Interviewer: We start with a nanobody modelled against the HipA N-terminal subdomain 1 domain-containing protein of Ferrimicrobium acidiphilum.

Target: MELEVWLHGKHVAMLSENRRQLTMVYTGVAHPIGAPLVSVAMPVGAGRYSDPKVRAFFRGLLPEGEARSMLAHDFGLDESDDMGLLGVLGRDCAGALVVQPKGDRAP

Starting nanobody: QVQLVESGGALVQPGGSLRLSCAASGFTGGVDIYRWYRQAPGKEREWVAGIARVTSFKKYEDSVKGRFTISRDDARNTVYLQMNSLKPEDTAVYYCAKSVLDRGGDYKSYWGQGTQVTVSS

The predicted pose of the binder on its target:
């Protein structure tokens, strides 16, 4: 499963999960090496990032506790499915950051 | 007041198709999802499909995957369930539901009255 990461209306990265490992790769737009586009802990230039940094950042955008449980249940998702929950909620992230399914209309 | 009204349920032969509609009114803002459930006689209500309002993210119960398609028309505040290759085991009352997660973390669900789908020779 792949999600697009958008910042200020520009597609800046791809987020994917394989065998329960999250990976983020900066793509789509040329950026200065070292730029902290998504997170200061994941600057541009390293090519790709994976767990635990990627999961820690994106899980922090999601609801916790009972609200997470009820939403996951009502959408037919496992509570541990961070990618699925991001697919449902990611356009309502804090600030200019948007996470959405690959192929969705640009924000 | 929020209302959800399902329509499109009918009697259809096996292999046939139907399109269900769920018209929403009285909606206010917030992060929300739409869902379809179904309940056959004597059985528990089961989740069928879901679609996020703010993304195109969709999910289907395994037994309907590839046969059913959930979609939305935001201009009409309407969610659809396109059902193809219908089987007798798809016979049920189909319910539309909407859930809203507000900024305070409050989670609320709203249900329609249901529409009967019967798949029979």
């Amino acid at each position: 499963m792949e999600l697009e990461v958008w910042l200020h209306g520009k597609h800046v990265a791809m987020l994917s999960e394989n065998r329960r490992q999250l990976t983020m790769v900066y793509t789509g737009v040329a950026h200065p090496i070292g730029a902290p586009l998504v997170s200061v802990a994941m600057p541009v230039g390293a090519g790709r990032y994976s767990d635990p940094k990627v999961r820690a950042f994106f899980r922090g955008l999601l609801p916790e506790g009972e609200a997470r449980s009820m939403l996951a249940h009502d959408f037919g998702l496992d509570e541990s499915d961070d990618m699925g929950l991001l697919g449902v909620l990611g356009r309502d992230c804090a600030g200019a950051l948007v996470v959405q399914p690959k192929g969705d209309r640009a924000p | 007041q929020v209302q959800l009204v399902e329509s499109g349920g009918a009697l259809v032969q096996p292999g046939g198709s139907l399109r269900l509609s769920c018209a929403a009114s009285g909606f206010t803002g917030g992060v929300d999802i739409y869902r379809w459930y179904r309940q056959a006689p004597g059985k528990e209500r089961e989740w069928v499909a879901g679609i996020a309002r703010v993304t195109s993210f969709k999910k289907y119960e395994d037994s309907v995957k590839g046969r059913f398609t959930i979609s939305r028309d935001d201009a009409r505040n309407t969610v659809y369930l396109q059902m193809n290759s219908l089987k007798p085991e798809d016979t049920a009352v189909y319910y539309c539901a909407k859930s809203v997660l507000d900024r305070g973390g409050d989670y609320k669900s709203y249900w329609g009255q249901g529409t009967q789908v019967t798949v029979s020779s």

How does it sit?

Designer: With each chain numbered sequentially, rather than by an antibody scheme, binder Ile33, Arg35 and Tyr107 meet a target helix carrying Leu71, Asp74 and Phe75. The binder's CDR2 loop lies around target Val88 and Arg91. All structures and outcomes here come from computation, and none reflects a measured affinity.

Interviewer: The first candidate combines Val31 to Ile, Val54 to Ser and Ser56 to Asp. Val31 touches target Leu89 and Asp92, while Val54 and Ser56 hydrogen-bond to target Arg91 and Asp104, respectively. What happens?

Designer: Predicted binding is about the same, so the start remains the incumbent, our best so far. Ile31 keeps the same partners and Ser54 adds a hydrogen bond to target Asp92, but Asp56 loses the bonds to Asp104. These effects may cancel.

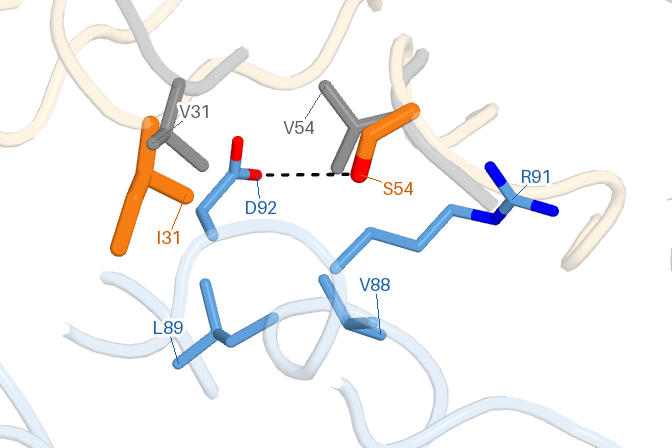
Val54 to Ser and Val31 to Ile, old side chains gray and new ones orange, with target Val88, Leu89, Arg91 and Asp92 in blue. The close-ups each come from a single predicted structure, whose polar contacts are dashed; the discussion ignores those that don't recur across predictions.

Interviewer: What about Ile33 to Leu in CDR1? The isoleucine rests against target Leu71, Asp74 and Phe75.

Designer: It is predicted to be harmless, and the incumbent stays. Leucine keeps target Phe75 and exchanges the others for Val88, apparently an even trade.

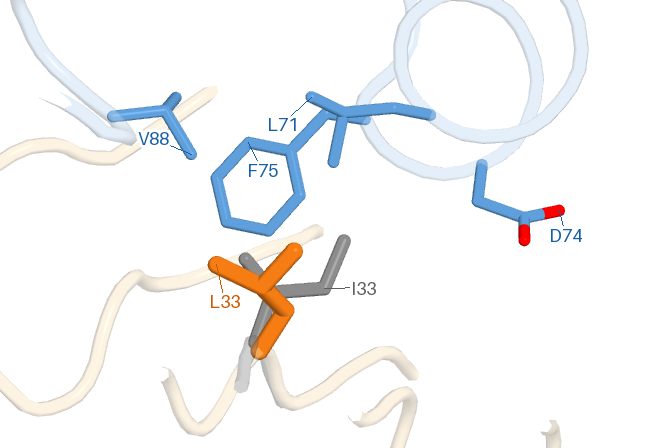
Ile33 to Leu, with target Leu71, Asp74, Phe75 and Val88.

Interviewer: And Ser56 to His, replacing the CDR2 serine that bonds to target Asp104?

Designer: Predicted binding hardly changes, so serine stays. Histidine lies against target Arg105 instead, suggesting the Asp104 bonds are dispensable.

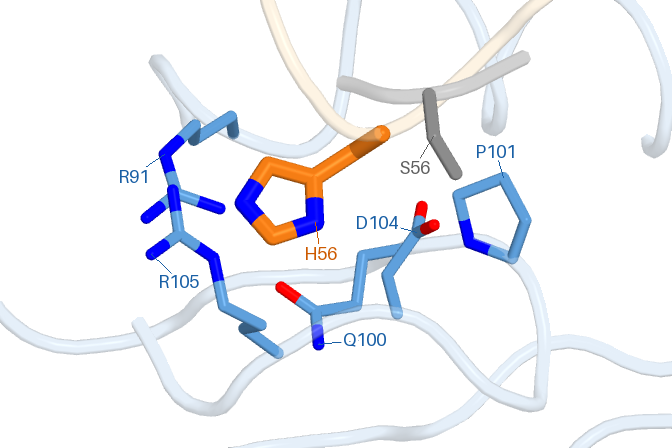
Ser56 to His, with target residues including Asp104 and Arg105.

Interviewer: Arg35 in CDR1 forms a salt bridge with target Asp74. How does Arg35 to Glu fare?

Designer: It is a far poorer predicted binder and is dropped. The nanobody has no reliable placement, probably because an attraction to Asp74 becomes a repulsion between negative charges.

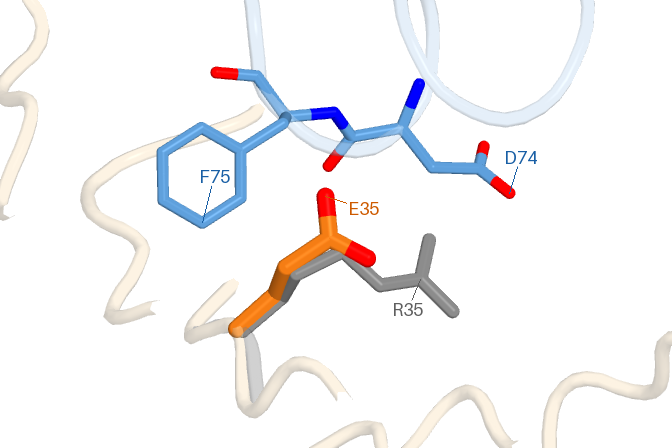
Arg35 to Glu, laid onto the earlier design's pose, with target Asp74 and Phe75.

Interviewer: Arg53 in CDR2 has no consistent target contact. What does Arg53 to Ala do?

Designer: Predicted binding is stronger, and this candidate becomes the incumbent. Alanine has no consistent partner either, so contacts don't explain the gain. Perhaps a shorter side chain lets the loop settle more easily.

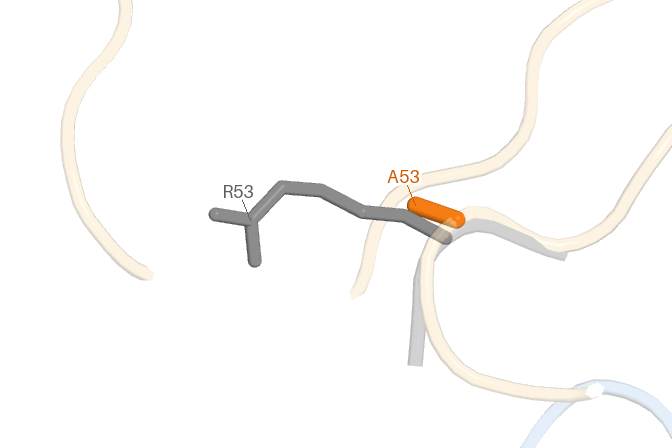
Arg53 to Ala, with no target residue near enough to draw.

Interviewer: Next come Val31 to Ile, Ala52 to Gly and Thr55 to Asp together. On the target, Val31 touches Leu89 and Asp92, Ala52 touches Val88, and Thr55 meets Arg91 and Pro101 while bonding to Gly87's backbone.

Designer: This is a better predicted binder, and all three carry forward. Ile31 meets target Leu89, Arg91 and Cys93, Gly52 only grazes the surface, and Asp55 has no regular partner. Binder Ile33 shifts from target Leu71 and Asp74 toward Val88, and binder Ala53 gains a backbone-to-backbone hydrogen bond with Val88. Glycine may allow that closer approach, but no substitution can be credited alone.

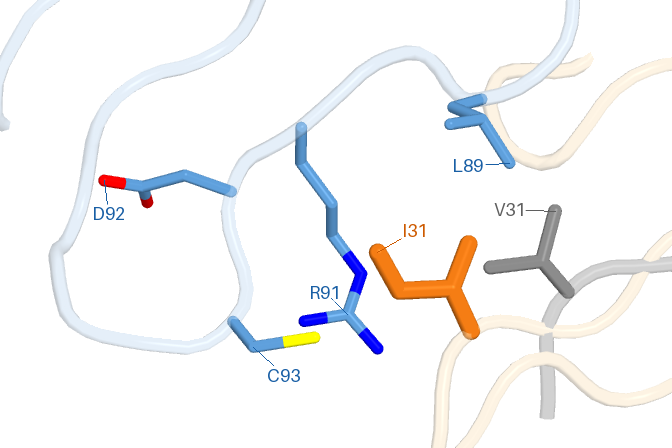
Val31 to Ile, with target Leu89, Arg91, Asp92 and Cys93.

Interviewer: Tyr107 in CDR3 lies along target Ala67, Met70 and Leu71 and hydrogen-bonds to Asp74. What about Tyr107 to Ile?

Designer: Predicted binding is much weaker, so tyrosine stays. No dependable bound arrangement emerges. Isoleucine is hydrophobic too, but presumably cannot replace the ring's coverage of the helix, and it has no hydroxyl to offer Asp74.

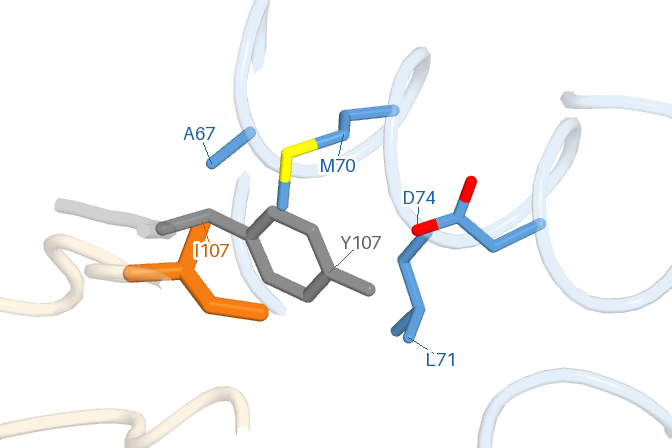
Tyr107 to Ile, with target Ala67, Met70, Leu71 and Asp74.

Interviewer: Binder Ile33 now touches target Phe75 and Val88. What happens with Ile33 to Arg?

Designer: That is predicted to be very harmful and is not kept. The binder's placement becomes uncertain, likely because burying a charge among hydrophobic side chains is costly.

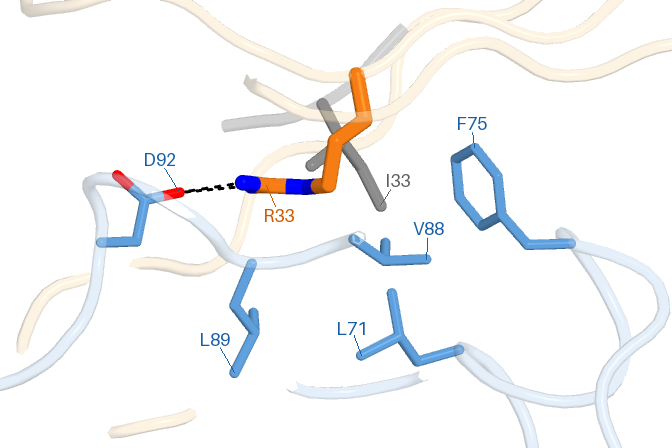
Ile33 to Arg, with target Leu71, Phe75, Val88, Leu89 and Asp92.

Interviewer: Consider Gly30 to Trp, Arg35 to Lys and Ala53 to Met. Gly30 has no regular contact, Arg35 meets target Asp74 and Phe75, and Ala53 meets target Val88 and Leu89.

Designer: The combination is a much poorer predicted binder, and the incumbent holds. With no trustworthy pose, the cause is unclear. Lysine's shorter reach or the added bulk at either other position could contribute.

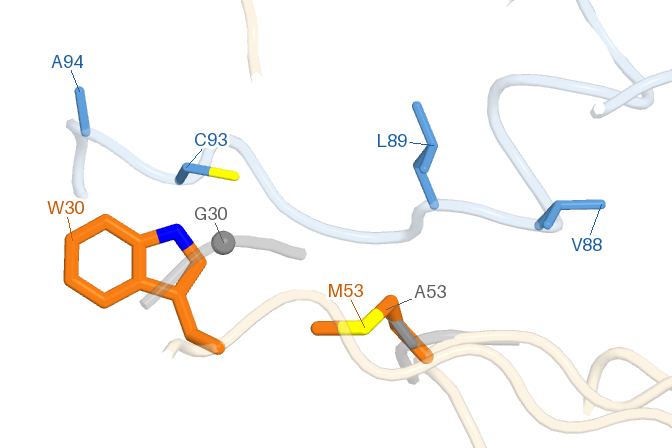
Ala53 to Met and Gly30 to Trp, with target Val88, Leu89, Cys93 and Ala94.

Interviewer: How about Ile33 to Phe, again starting from contacts with target Phe75 and Val88?

Designer: It is predicted to be helpful and joins the incumbent. Phenylalanine keeps both and adds target Leu71 and Leu89. The ring seems to fill this hydrophobic patch more fully than isoleucine or leucine, outweighing some lost CDR2 contacts.

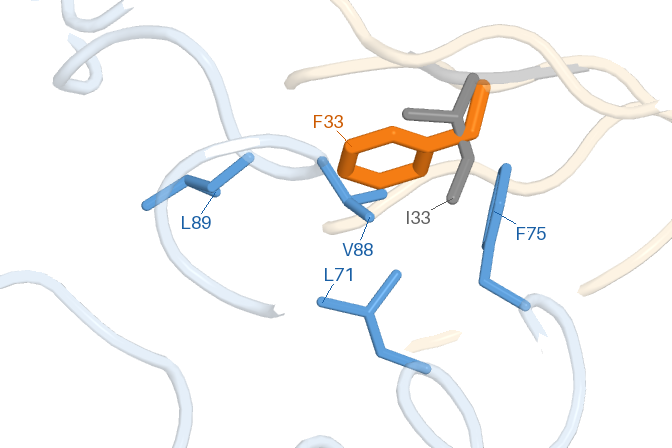
Ile33 to Phe, with target Leu71, Phe75, Val88 and Leu89.

Interviewer: Gly105 in CDR3 just brushes target Ala67. What does Gly105 to Asp bring?

Designer: Little change in predicted binding, so glycine stays. Aspartate touches target Pro63 and bonds to Glu64's backbone, but that glutamate's nearby negative charge may offset the gain.

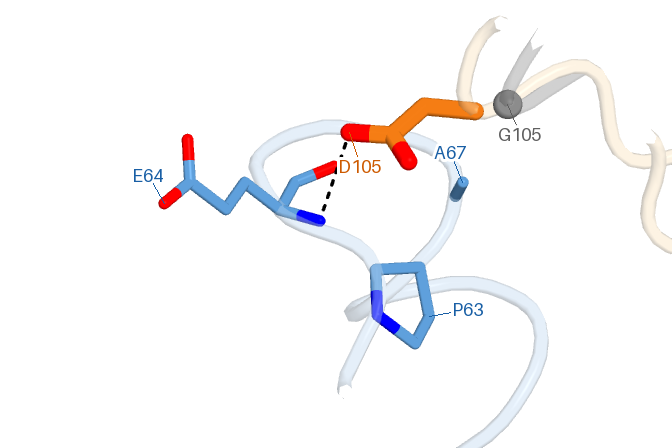
Gly105 to Asp, with target Pro63, Glu64 and Ala67.

Interviewer: And Phe57 to Tyr in CDR2, where the ring sits on target Gly87, Val88 and Pro101?

Designer: It is an equally good predicted binder, leaving the incumbent in place. Tyrosine keeps those contacts, and binder Ser56 gains a hydrogen bond to target Gln100. The shared ring probably matters more than the hydroxyl.

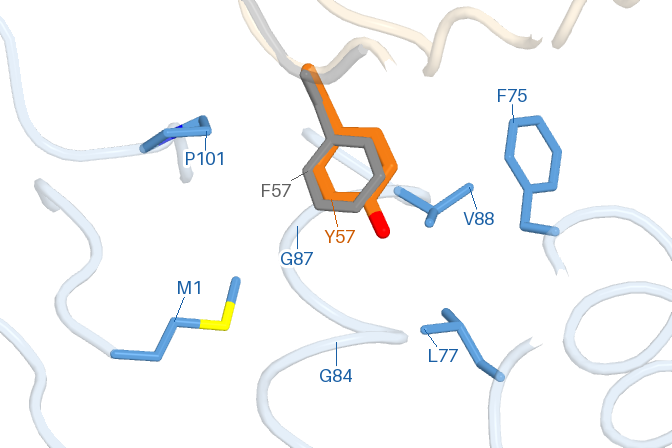
Phe57 to Tyr, with target residues including Gly87, Val88 and Pro101.

Interviewer: Gly50 in CDR2 only skims target Phe75. How does Gly50 to Val do?

Designer: Predicted binding is weaker, and glycine is retained. Valine makes fuller contact with Phe75, and binder Lys59 and Arg103 gain contacts too, so the loss has no obvious explanation at the interface. A branched side chain might crowd its neighbours.

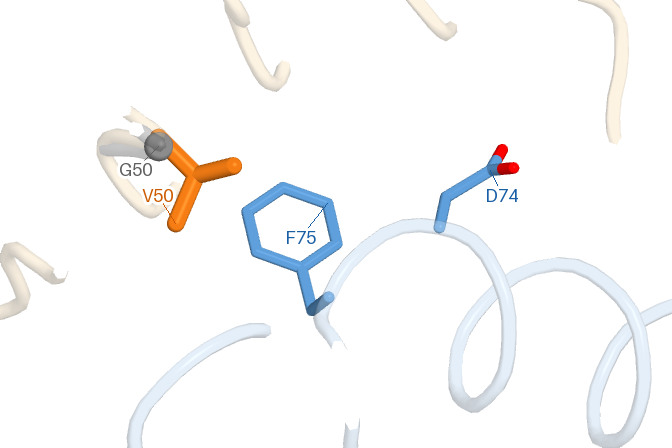
Gly50 to Val, with target Asp74 and Phe75.

Interviewer: What about Ala53 to Met alone? The alanine's backbone bonds to that of target Val88.

Designer: Predicted binding is far weaker, so alanine stays. The backbone bond survives, and methionine reaches target Arg91 while binder Ile31 loses it. Since alanine also outperforms arginine, this position seems ill suited to long side chains.

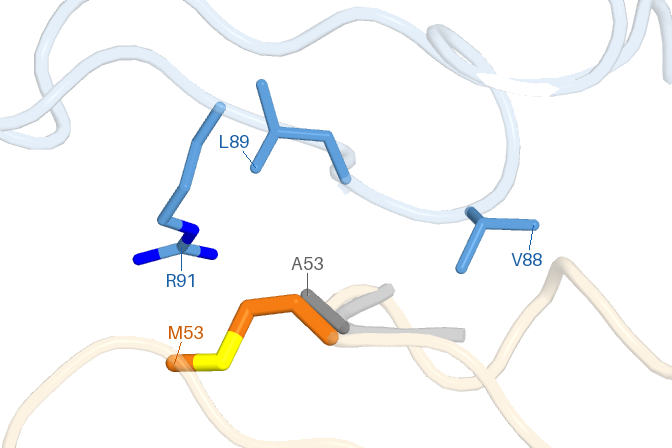
Ala53 to Met, with target Val88, Leu89 and Arg91.

Interviewer: Ile51 in CDR2 makes only glancing contact with target Phe75. What follows from Ile51 to Pro?

Designer: A far poorer predicted binder, which is set aside. Proline contacts Phe75 and binder Ser56 regains its bonds to target Asp104, but the bond between binder Ala53 and target Val88 disappears. Proline's constrained backbone plausibly distorts the start of the loop.

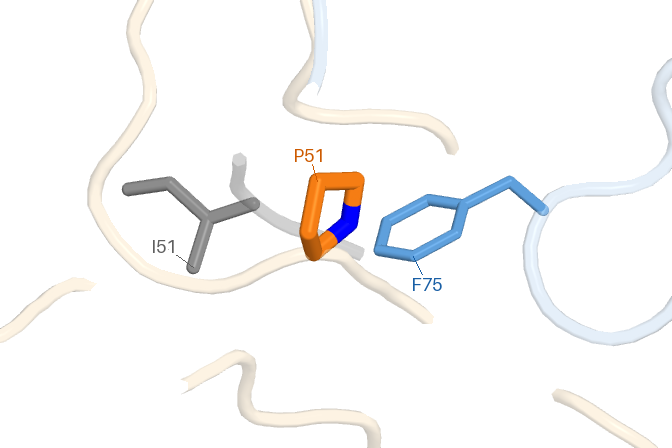
Ile51 to Pro, with target Phe75.

Interviewer: Binder Ser56 now lightly touches target Gln100 and Pro101. And Ser56 to Leu?

Designer: It is predicted to be harmless but is not adopted. Leucine lies against both and target Arg105. As with histidine, new contacts bring no clear benefit, suggesting a tolerant edge position.

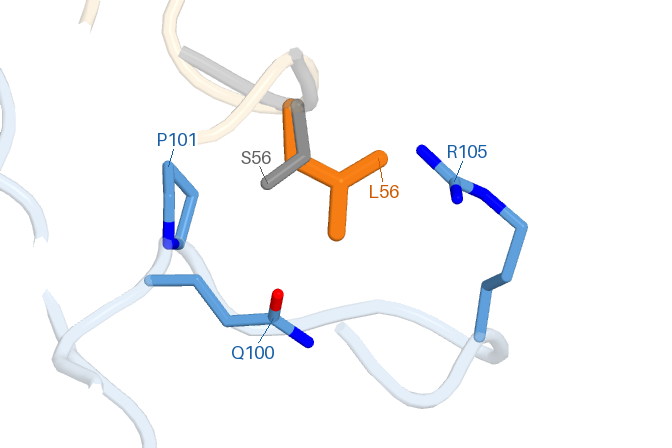
Ser56 to Leu, with target Gln100, Pro101 and Arg105.

Interviewer: Take Gly30 to Arg, Gly52 to Tyr and Tyr107 to Phe together. Gly30 grazes target Arg91, Gly52 grazes target Phe75 and Val88, and Tyr107 covers the target helix and bonds to Asp74.

Designer: Together they are predicted to be very harmful, and none is kept. The nanobody shifts: Arg30 bonds to target Arg105, Tyr52 presses on target Phe75 and Val88, and Phe107 moves to target Phe75, Val88 and Leu89. Binder Phe33 loses target Leu71 and Leu89. Bulk at 52 or the missing hydroxyl at 107 could drive this, but the three effects cannot be separated.

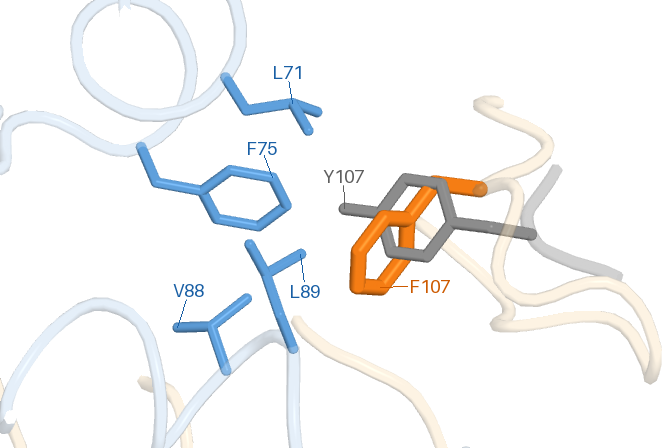
Tyr107 to Phe, with the old binder laid onto the new pose beside target Leu71, Phe75, Val88 and Leu89.

Interviewer: What about Arg35 to Asn? The arginine still pairs with target Asp74 and touches Phe75.

Designer: Predicted binding is much weaker, so arginine stays. Asparagine scarcely reaches either residue, and the salt bridge is gone. Even a neutral replacement is costly, which suggests arginine's reach and charge matter in themselves.

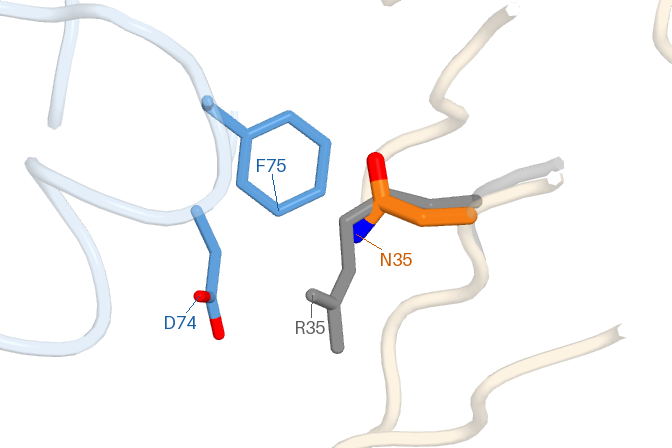
Arg35 to Asn, with target Asp74 and Phe75.

Interviewer: Which design ranks highest overall?

Designer: The one carrying Val31 to Ile, Ile33 to Phe, Ala52 to Gly, Arg53 to Ala and Thr55 to Asp. It is a far better predicted binder than the start, with a confidently modelled interface.

Final nanobody: QVQLVESGGALVQPGGSLRLSCAASGFTGGIDFYRWYRQAPGKEREWVAGIGAVDSFKKYEDSVKGRFTISRDDARNTVYLQMNSLKPEDTAVYYCAKSVLDRGGDYKSYWGQGTQVTVSS

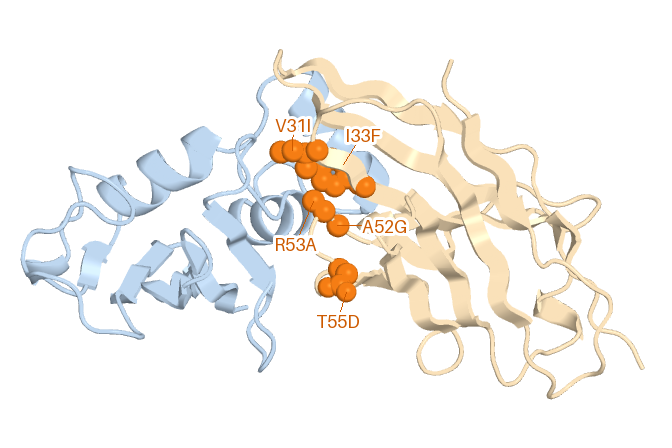
The whole final complex, target pale blue and binder pale orange, with side chains that differ from the start as orange spheres.

Interviewer: So what does this target want from a binder?

Designer: The predictions favor an aromatic ring at binder position 33, filling the patch of target Leu71, Phe75, Val88 and Leu89. Beside it, they favor two partners for target Asp74: Arg35 for a salt bridge, and Tyr107 for a hydrogen bond and a ring along the helix.

In CDR2 they favor small residues at 50 and 53, with the backbone at 53 bonding to target Val88, and accept either phenylalanine or tyrosine at 57. Binder Ile31, Gly52 and Asp55 are supported only as a group, with Asp55 pairing with target Arg105 in the final model. Positions 56 and 105 tolerate the substitutions tried.

They argue against charge at 33, losing arginine at 35, an aliphatic residue at 107, proline at 51 and bulk at 50 or 53, even when that bulk adds contacts.